The target is the bacterial large ribosomal subunit protein uL29, and the binder is a nanobody; each chain is numbered sequentially as shown.

Target sequence: MSTNKWFKEEKLRDKSVSELRDMARELKSLSFTHRMDRLSGKLENYRMIPQTRRRLAAVYNLIREKELNGGAK

Starting binder sequence: QVQLQESGGGLEQPGGSLRLSCATSGVTGSIFSIGWYRQAPGKQRELVATFAGKRITLYADFVEGRFTISRDNAKNTVYLQMNGLRPEDTAVYYCHAELPRGSPLDRDGYWGQGTQVTVSS

Here is the predicted structure of the unmutated complex.
Amino acid sequence: MSTNKWFKEEKLRDKSVSELRDMARELKSLSFTHRMDRLSGKLENYRMIPQTRRRLAAVYNLIREKELNGGAK
Amino acid sequence: QVQLQESGGGLEQPGGSLRLSCATSGVTGSIFSIGWYRQAPGKQRELVATFAGKRITLYADFVEGRFTISRDNAKNTVYLQMNGLRPEDTAVYYCHAELPRGSPLDRDGYWGQGTQVTVSS
Repeated sequence: MSTNKWFKEEKLRDKSVSELRDMARELKSLSFTHRMDRLSGKLENYRMIPQTRRRLAAVYNLIREKELNGGAK
Repeated sequence: QVQLQESGGGLEQPGGSLRLSCATSGVTGSIFSIGWYRQAPGKQRELVATFAGKRITLYADFVEGRFTISRDNAKNTVYLQMNGLRPEDTAVYYCHAELPRGSPLDRDGYWGQGTQVTVSS
């Protein structure tokens, strides 16, 4: 499943670079929490870890796209 | 006490739609996560969709854009809009919330009783 559906449903393209950076920070923190949960046996669904990483990558790619388009190299 | 009450399940045809609701009560602080899991007979409980923190929404890959999680903070209710239903979506759907006890790593989990969704021709 591609991340394009997630972008559309989350309306990420409508968000500012500042808000996308906040999301990236939250995704990093969530990824750490999930890994700690897995190590302690608390994680209910191990598939959260790869999904969180995919979402983080998608957010970073969109930030890069917006900065390139807005900054005109 | 924290309570989660699901509703909106039922019988539907393939391609149909349902909207699940999870009413919350007894929450006195912040919510780390709130969302939906499902369990079909003989299978493990699995994530469907969840809010995680302030800004993050996670969806299982099998959702494929068919389901949307939303919330109405005035009603303390979280919704799962289910479109394009398929027979493999047949399961009991559970609302699940995690509330922190002072840190994101130290959380209490709460489950609702579940609502049955059945998709058959």

Both the structures and the effects of the mutations were computed, the effects by scoring modelled interfaces, and none of it was measured in the laboratory.

## Step 1: L58Q

The starting design was the first reference. Its L58, in CDR2, packed against the target's L30. The mutation L58Q replaced this greasy side chain with a polar, uncharged one of similar size. Computed binding hardly changed, so the reference stayed as it was. In the model, Q58 rested on the target's M48 instead of L30. Elsewhere, the binder's L47 let go of the target's N45 and M48, and the binder's D61 lost its salt bridge with the target's R54. The new contact may have roughly offset these losses.

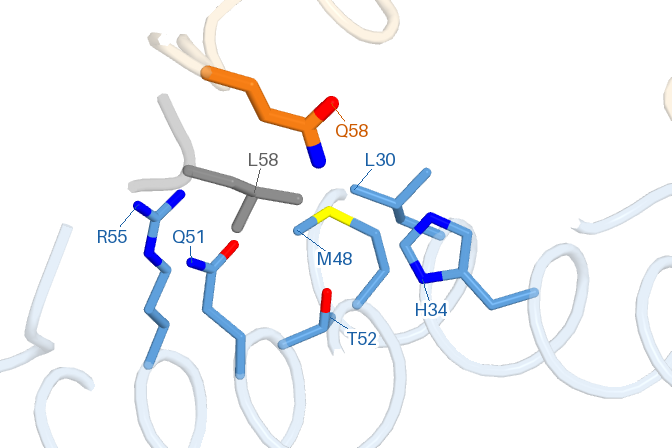
L58Q in the binder, with the old side chain in gray, the new one in orange and target residues including L30 and M48 in blue. The close-ups each come from a single predicted structure, whose polar contacts are dashed; only those that persist from model to model count as bonds in the text.

## Step 2: F32V and R107K

Two mutations were made together. F32, in CDR1, packed on the target's L30 and T33, while R107, in CDR3, formed a salt bridge with the target's D37. F32V put a smaller, non-aromatic side chain at the first position, and R107K kept the positive charge at the second. Computed binding went down sharply, and the reference was kept. The model gave no dependable placement for the variant, so its contacts cannot be read. Valine offers less surface than phenylalanine, which may have mattered, but the pair was never separated.

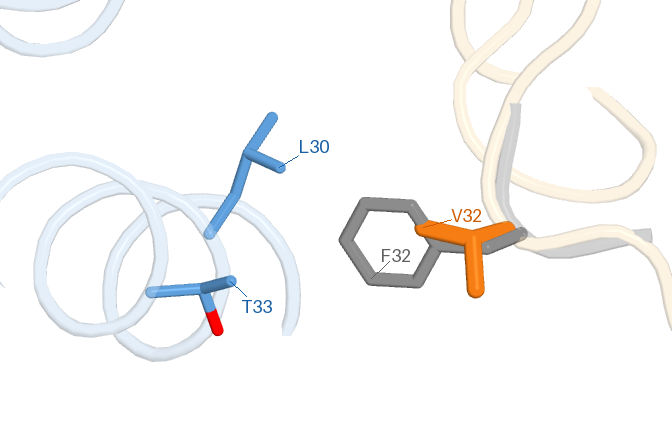
F32V in the binder, laid onto the earlier design's pose, beside the target's L30 and T33.

## Step 3: G53F

G53, in CDR2, has no side chain and made no steady contact with the target. G53F placed a large aromatic ring there. Computed binding went up, and the G53F design became the new reference. F53 packed on the target's E26, S29 and L30. Nearby, K54 gained a hydrogen bond from its backbone to E26. D61 exchanged its salt bridge with the target's R54 for one with the target's R47, and L47 lost its contacts with N45 and M48. The likeliest reason for the gain is the new nonpolar surface against L30.

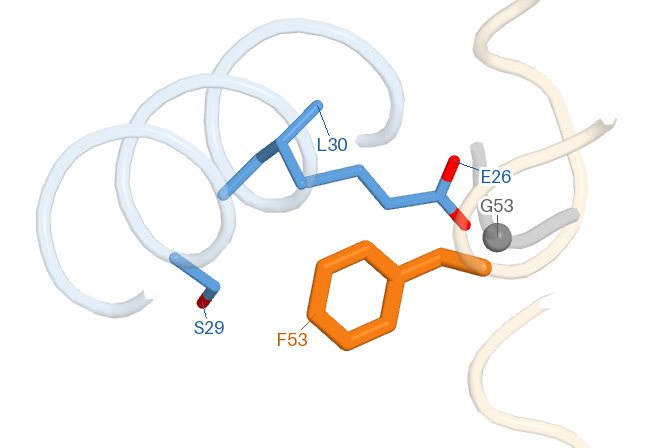
G53F in the binder, beside the target's E26, S29 and L30.

## Step 4: L58R

Position 58 was tried again, this time with a long, positively charged side chain. In the reference, L58 still packed on the target's L30. With L58R, computed binding fell a long way, and the reference did not change. No trustworthy pose emerged, so there were no new contacts to compare. The target has arginines of its own near this position, R47 and R55, and repulsion between like charges is a plausible cause. It would also fit the earlier result with glutamine, which is polar but uncharged.

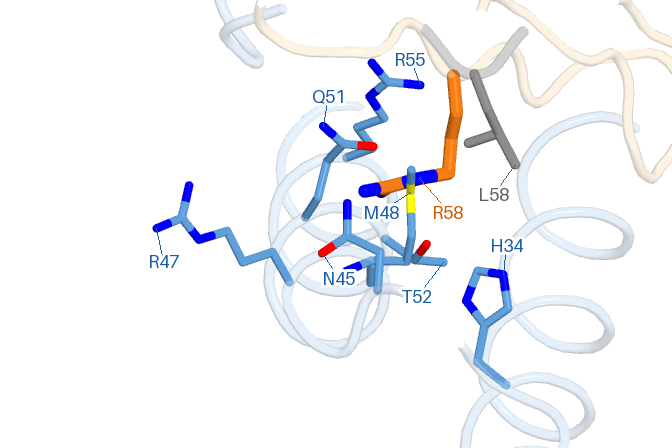
L58R in the binder, laid onto the earlier design's pose, near target residues including R47, M48 and R55.

## Step 5: F53W

F53 packed on the target's E26, S29 and L30. F53W exchanged its ring for a larger aromatic one. The result was a large drop in computed binding, and F53 was retained. The modelled complex was too uncertain to show where W53 would sit. Tryptophan is aromatic too, so aromaticity alone was evidently not enough; its greater bulk may have been hard to fit.

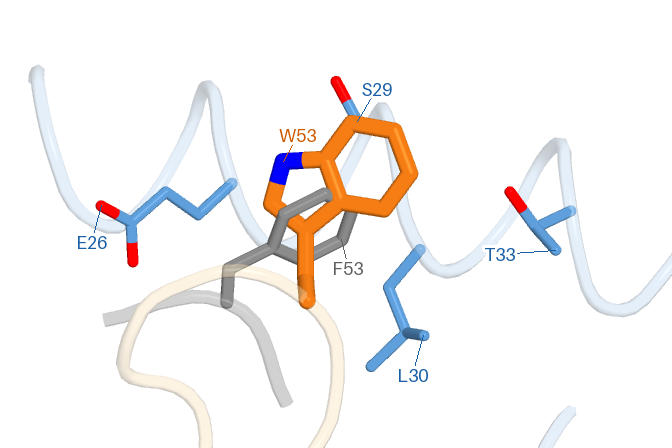
F53W in the binder, beside the target's E26, S29, L30 and T33.

## Step 6: F53H

The same phenylalanine, with the same three target contacts, was next replaced by histidine, whose ring is smaller and more polar. Computed binding again went down sharply, and the reference stood. Once more the prediction settled on no reliable arrangement. A polar ring is a poorer partner for the greasy L30 of the target, which may account for part of the fall.

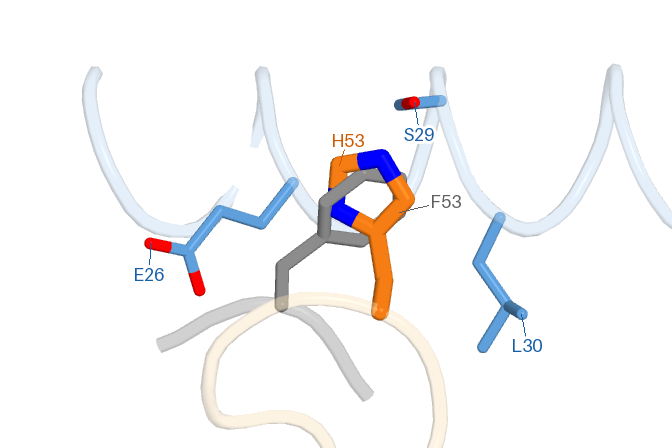
F53H in the binder, beside the target's E26, S29 and L30.

## Step 7: R55K

R55 of the binder, in CDR2, packed on the target's D22, M23 and E26. It also formed salt bridges with D22 and E26, and its backbone hydrogen-bonded to E26. R55K kept the positive charge on a differently shaped side chain. Computed binding dropped steeply, so R55 stayed. The variant had no pose firm enough to interpret. Since lysine is also positively charged, loss of charge cannot be the reason, and the contacts do not supply another.

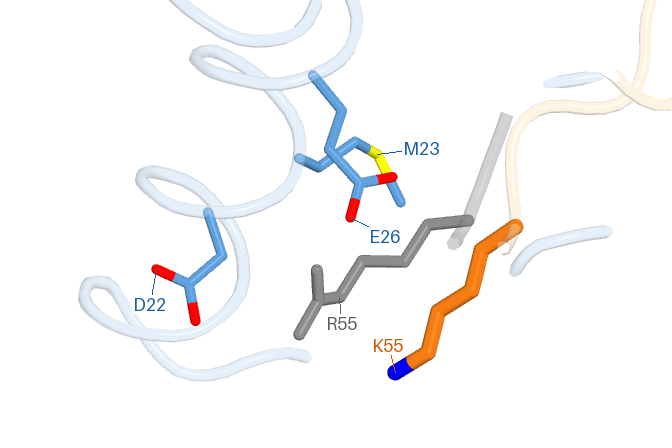
R55K in the binder, beside the target's D22, M23 and E26.

## Step 8: A52R

A52, a small CDR2 residue, packed on the target's L30. A52R introduced a much longer, charged side chain. Computed binding went up, and this design became the reference. R52 still packed on L30. The binder's F32 now touched L30 as well, while L58 moved off it. The longer side chain probably covers more of L30 than alanine could; no salt bridge appeared to credit to its charge.

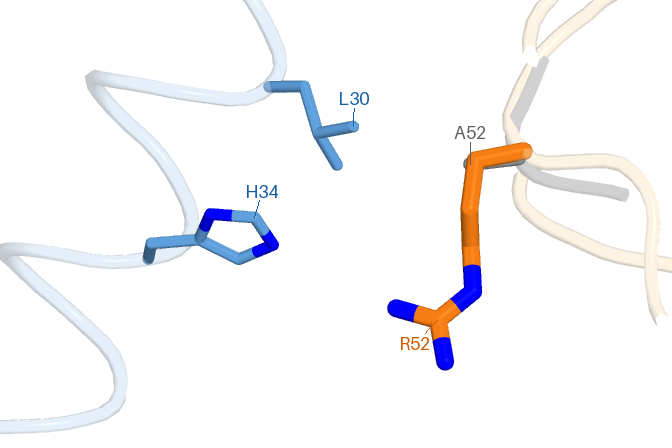
A52R in the binder, beside the target's L30 and H34.

## Step 9: I34L and Y59K

This step paired a mutation in CDR1 with one in CDR2. I34 had no steady contact with the target, and I34L was a swap between greasy side chains of the same size. Y59 packed on the target's M1, and Y59K replaced its aromatic ring with a positively charged chain. Computed binding rose, and both mutations were carried forward. L34 still made no steady contact. K59 kept its hold on M1 and added a salt bridge with the target's E9. That attraction between opposite charges is the likelier source of the gain, although the two mutations were not tested apart.

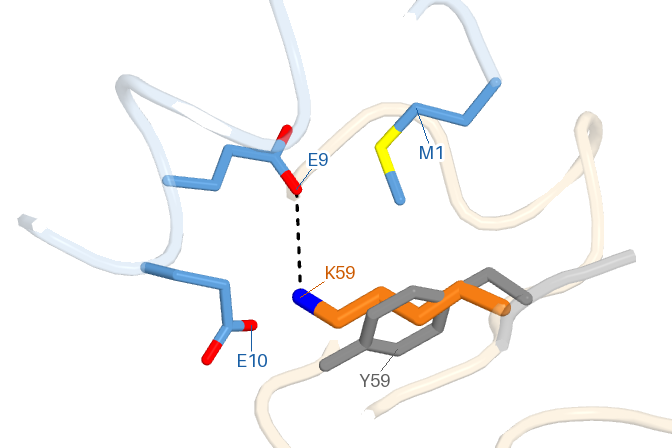
Y59K in the binder, beside the target's M1, E9 and E10.

## Step 10: R55H and I56V

The binder's R55 had the packing, salt bridges and backbone hydrogen bond described in step 7. Its neighbor I56 packed on the target's M23, E26 and L27. R55H and I56V made both side chains smaller. Computed binding went down, and neither mutation was kept. H55 still packed on D22, M23 and E26, reached E19, and hydrogen-bonded to E26, but both salt bridges were gone. V56 kept its packing only on L27, though its backbone now hydrogen-bonded to E26. K59 gained a salt bridge with the target's E10. Lost charge pairing and lost packing could each have contributed.

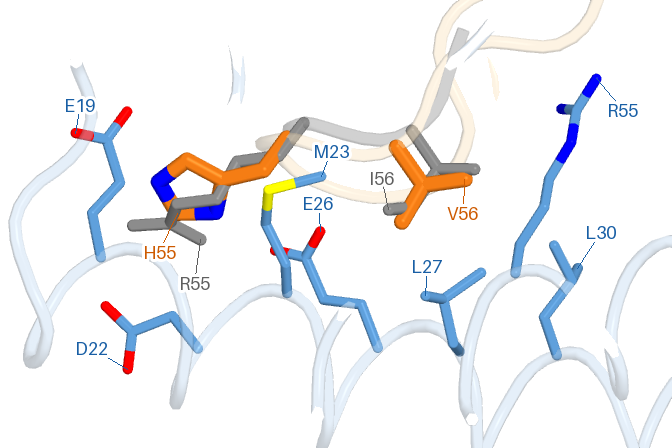
R55H and I56V in the binder, near target residues including D22, M23, E26 and L27.

## Step 11: K54G

K54, in CDR2, met the target through a hydrogen bond from its backbone to E26. K54G removed the whole side chain, along with its positive charge. Computed binding fell heavily, and K54 remained. The variant could not be placed with any certainty. Because the contact came from the backbone, which glycine also has, the contacts do not explain so large a loss.

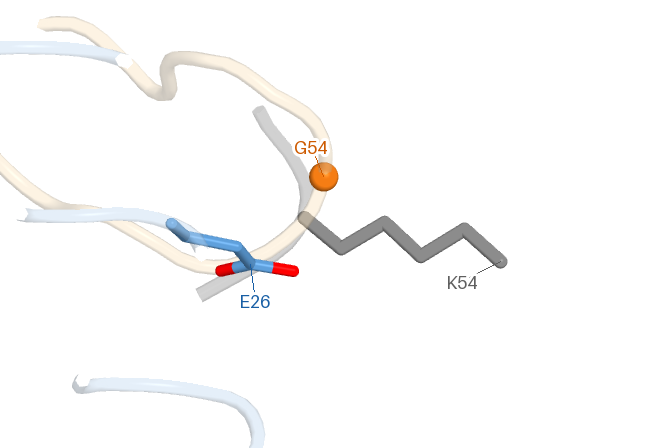
K54G in the binder, beside the target's E26.

## Step 12: P104L

P104, in CDR3, only grazed the target's T33. P104L put a larger, flexible greasy side chain there. Computed binding was essentially level, and the reference was left alone. L104 lightly touched S29 as well as T33, and the binder's R107 was no longer close to the like-charged K42 of the target. Contacts this light would be expected to count for little.

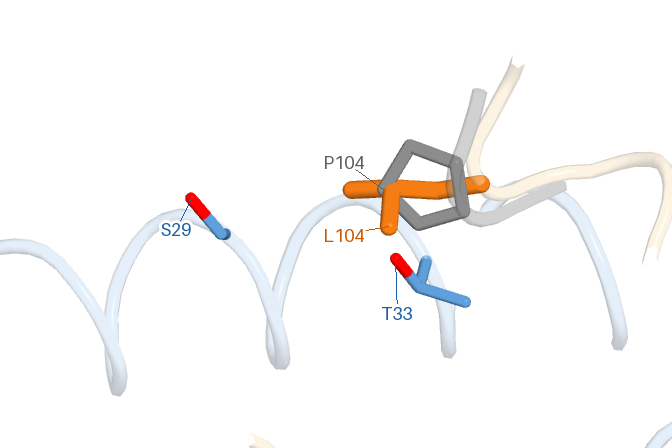
P104L in the binder, beside the target's S29 and T33.

## Step 13: R55H

R55H was now made alone, with I56 left in place. The starting contacts were again packing on the target's D22, M23 and E26, two salt bridges, and the backbone hydrogen bond. Computed binding stayed about where it was, and the reference kept R55. H55 packed on M23 and E26 and preserved the backbone hydrogen bond, but formed no salt bridge. The remaining contacts may be enough to compensate. Set against step 10, this suggests that I56V brought the earlier loss, at least alongside H55.

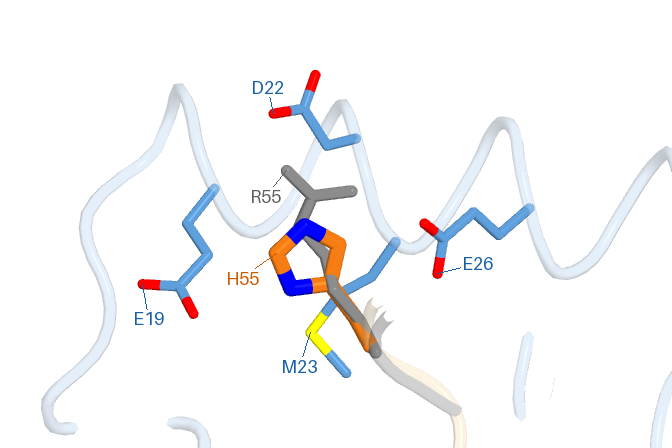
R55H alone in the binder, beside the target's E19, D22, M23 and E26.

## Step 14: F53I

F53 still packed on the target's E26, S29 and L30. F53I kept a greasy side chain but made it smaller and removed the ring. Computed binding declined, and F53 was kept. I53 packed only on E26, although the binder's I56 picked up contact with L30. The smaller side chain probably covers too little of the surface that phenylalanine reaches.

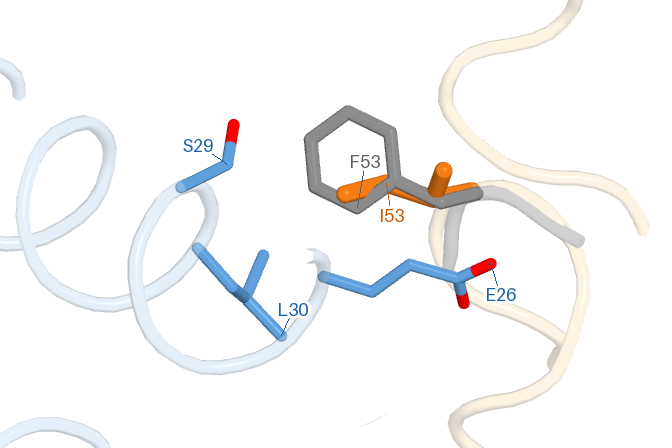
F53I in the binder, beside the target's E26, S29 and L30.

## Step 15: L58Q and P104L

Two mutations seen earlier were combined. By now L58 packed on the target's M48, and P104 still only brushed T33. Computed binding went up, and the double mutant became the reference. Q58 stayed on M48, and L104 touched S29 and T33 lightly. These contacts barely differ from the old ones, so they do not explain the gain. P104L alone had made no real difference to the same reference, but L58Q was not tested alone there, so the credit remains shared.

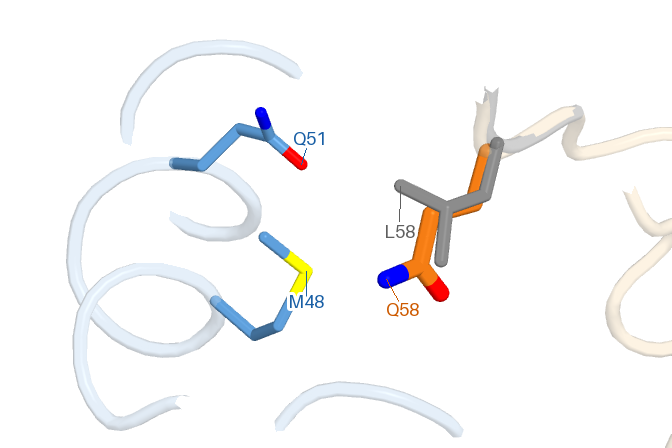
L58Q in the binder, beside the target's M48 and Q51.

## Step 16: L105I

L105, in CDR3, packed on the target's M36, and its backbone hydrogen-bonded to K42. L105I changed only where the greasy side chain branches. Computed binding went down, and L105 was retained. I105 had no steady contact with the target. R107 also moved away from the like-charged K42, but this did not make up for the loss. Size and polarity are nearly equal in the two residues, so shape is the probable difference.

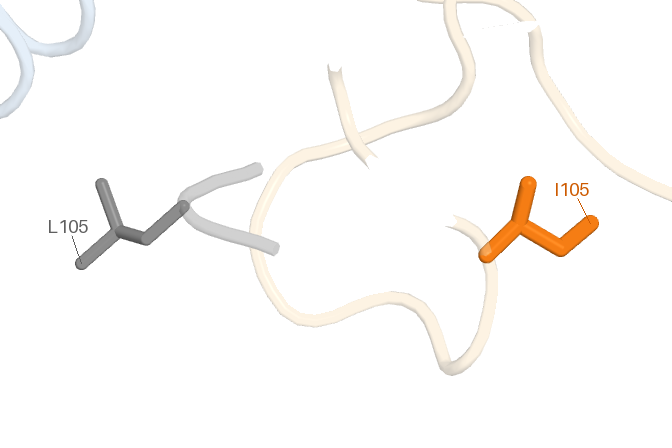
L105I, with the old binder laid onto the new pose and no target residue close enough to be drawn.

## Step 17: T57V and K59E

T57 hydrogen-bonded to the target's W6 and E10, packed on E10, and made a backbone hydrogen bond to the target's R55. K59 packed on M1 and formed a salt bridge with E9. T57V removed a polar group, and K59E reversed a charge. Computed binding went down, and the reference was unchanged. V57 kept only the backbone hydrogen bond, E59 made slight contact with M1 and M48, and I56 lost its packing on E26. A negative side chain near E9 should be repelled, and valine's side chain cannot hydrogen-bond, but the two effects were not separated.

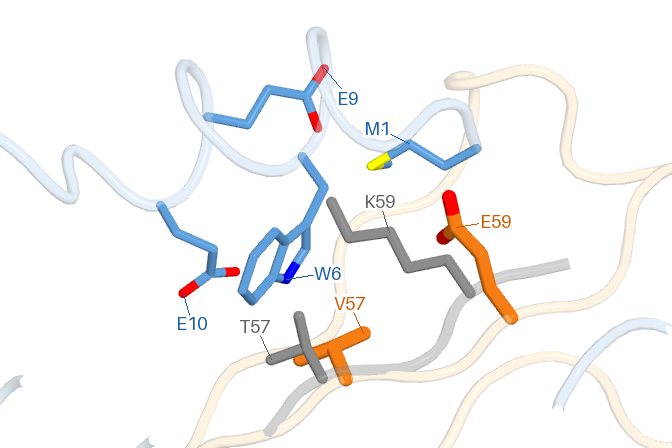
T57V and K59E in the binder, beside the target's M1, W6, E9 and E10.

## The final design

The best design overall was the one reached in step 15. It carries I34L, A52R, G53F, L58Q, Y59K and P104L, and its computed binding is far above that of the starting design.

Final binder sequence: QVQLQESGGGLEQPGGSLRLSCATSGVTGSIFSLGWYRQAPGKQRELVATFRFKRITQKADFVEGRFTISRDNAKNTVYLQMNGLRPEDTAVYYCHAELPRGSLLDRDGYWGQGTQVTVSS

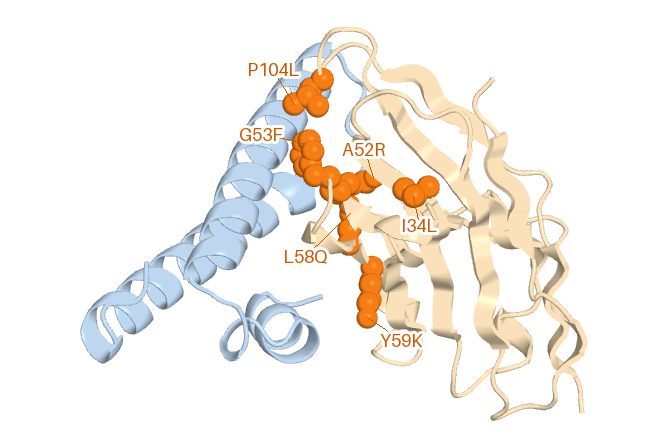
The whole final complex, with the target in pale blue, the binder in pale orange, and the side chains that differ from the start as orange spheres.

## What this target wants from a binder

The predictions favor a CDR2 that covers the target's greasy L30 and also answers the acidic residues around it. Position 53 calls for phenylalanine: glycine and isoleucine did less well, and histidine and tryptophan much worse. At 52, a long arginine was preferred to alanine. Isoleucine at 56 suits M23, E26 and L27, and trimming it to valine appears costly.

At 55, facing D22 and E26, arginine and histidine came out about equal while lysine fared far worse, so positive charge is not a sufficient rule. At 59, lysine is favored near E9, and a negative side chain is best avoided, though both tests there included a second mutation. Threonine at 57 seems worth keeping for its hydrogen bonds, with the same doubt. Position 58 accepts leucine or glutamine but not arginine, and K54 should not become glycine.

In CDR3, leucine at 105 is favored over isoleucine for reaching M36, while 104 matters little by itself. F32 and R107 are safest left alone, since changing them together was very costly and which one mattered is unknown.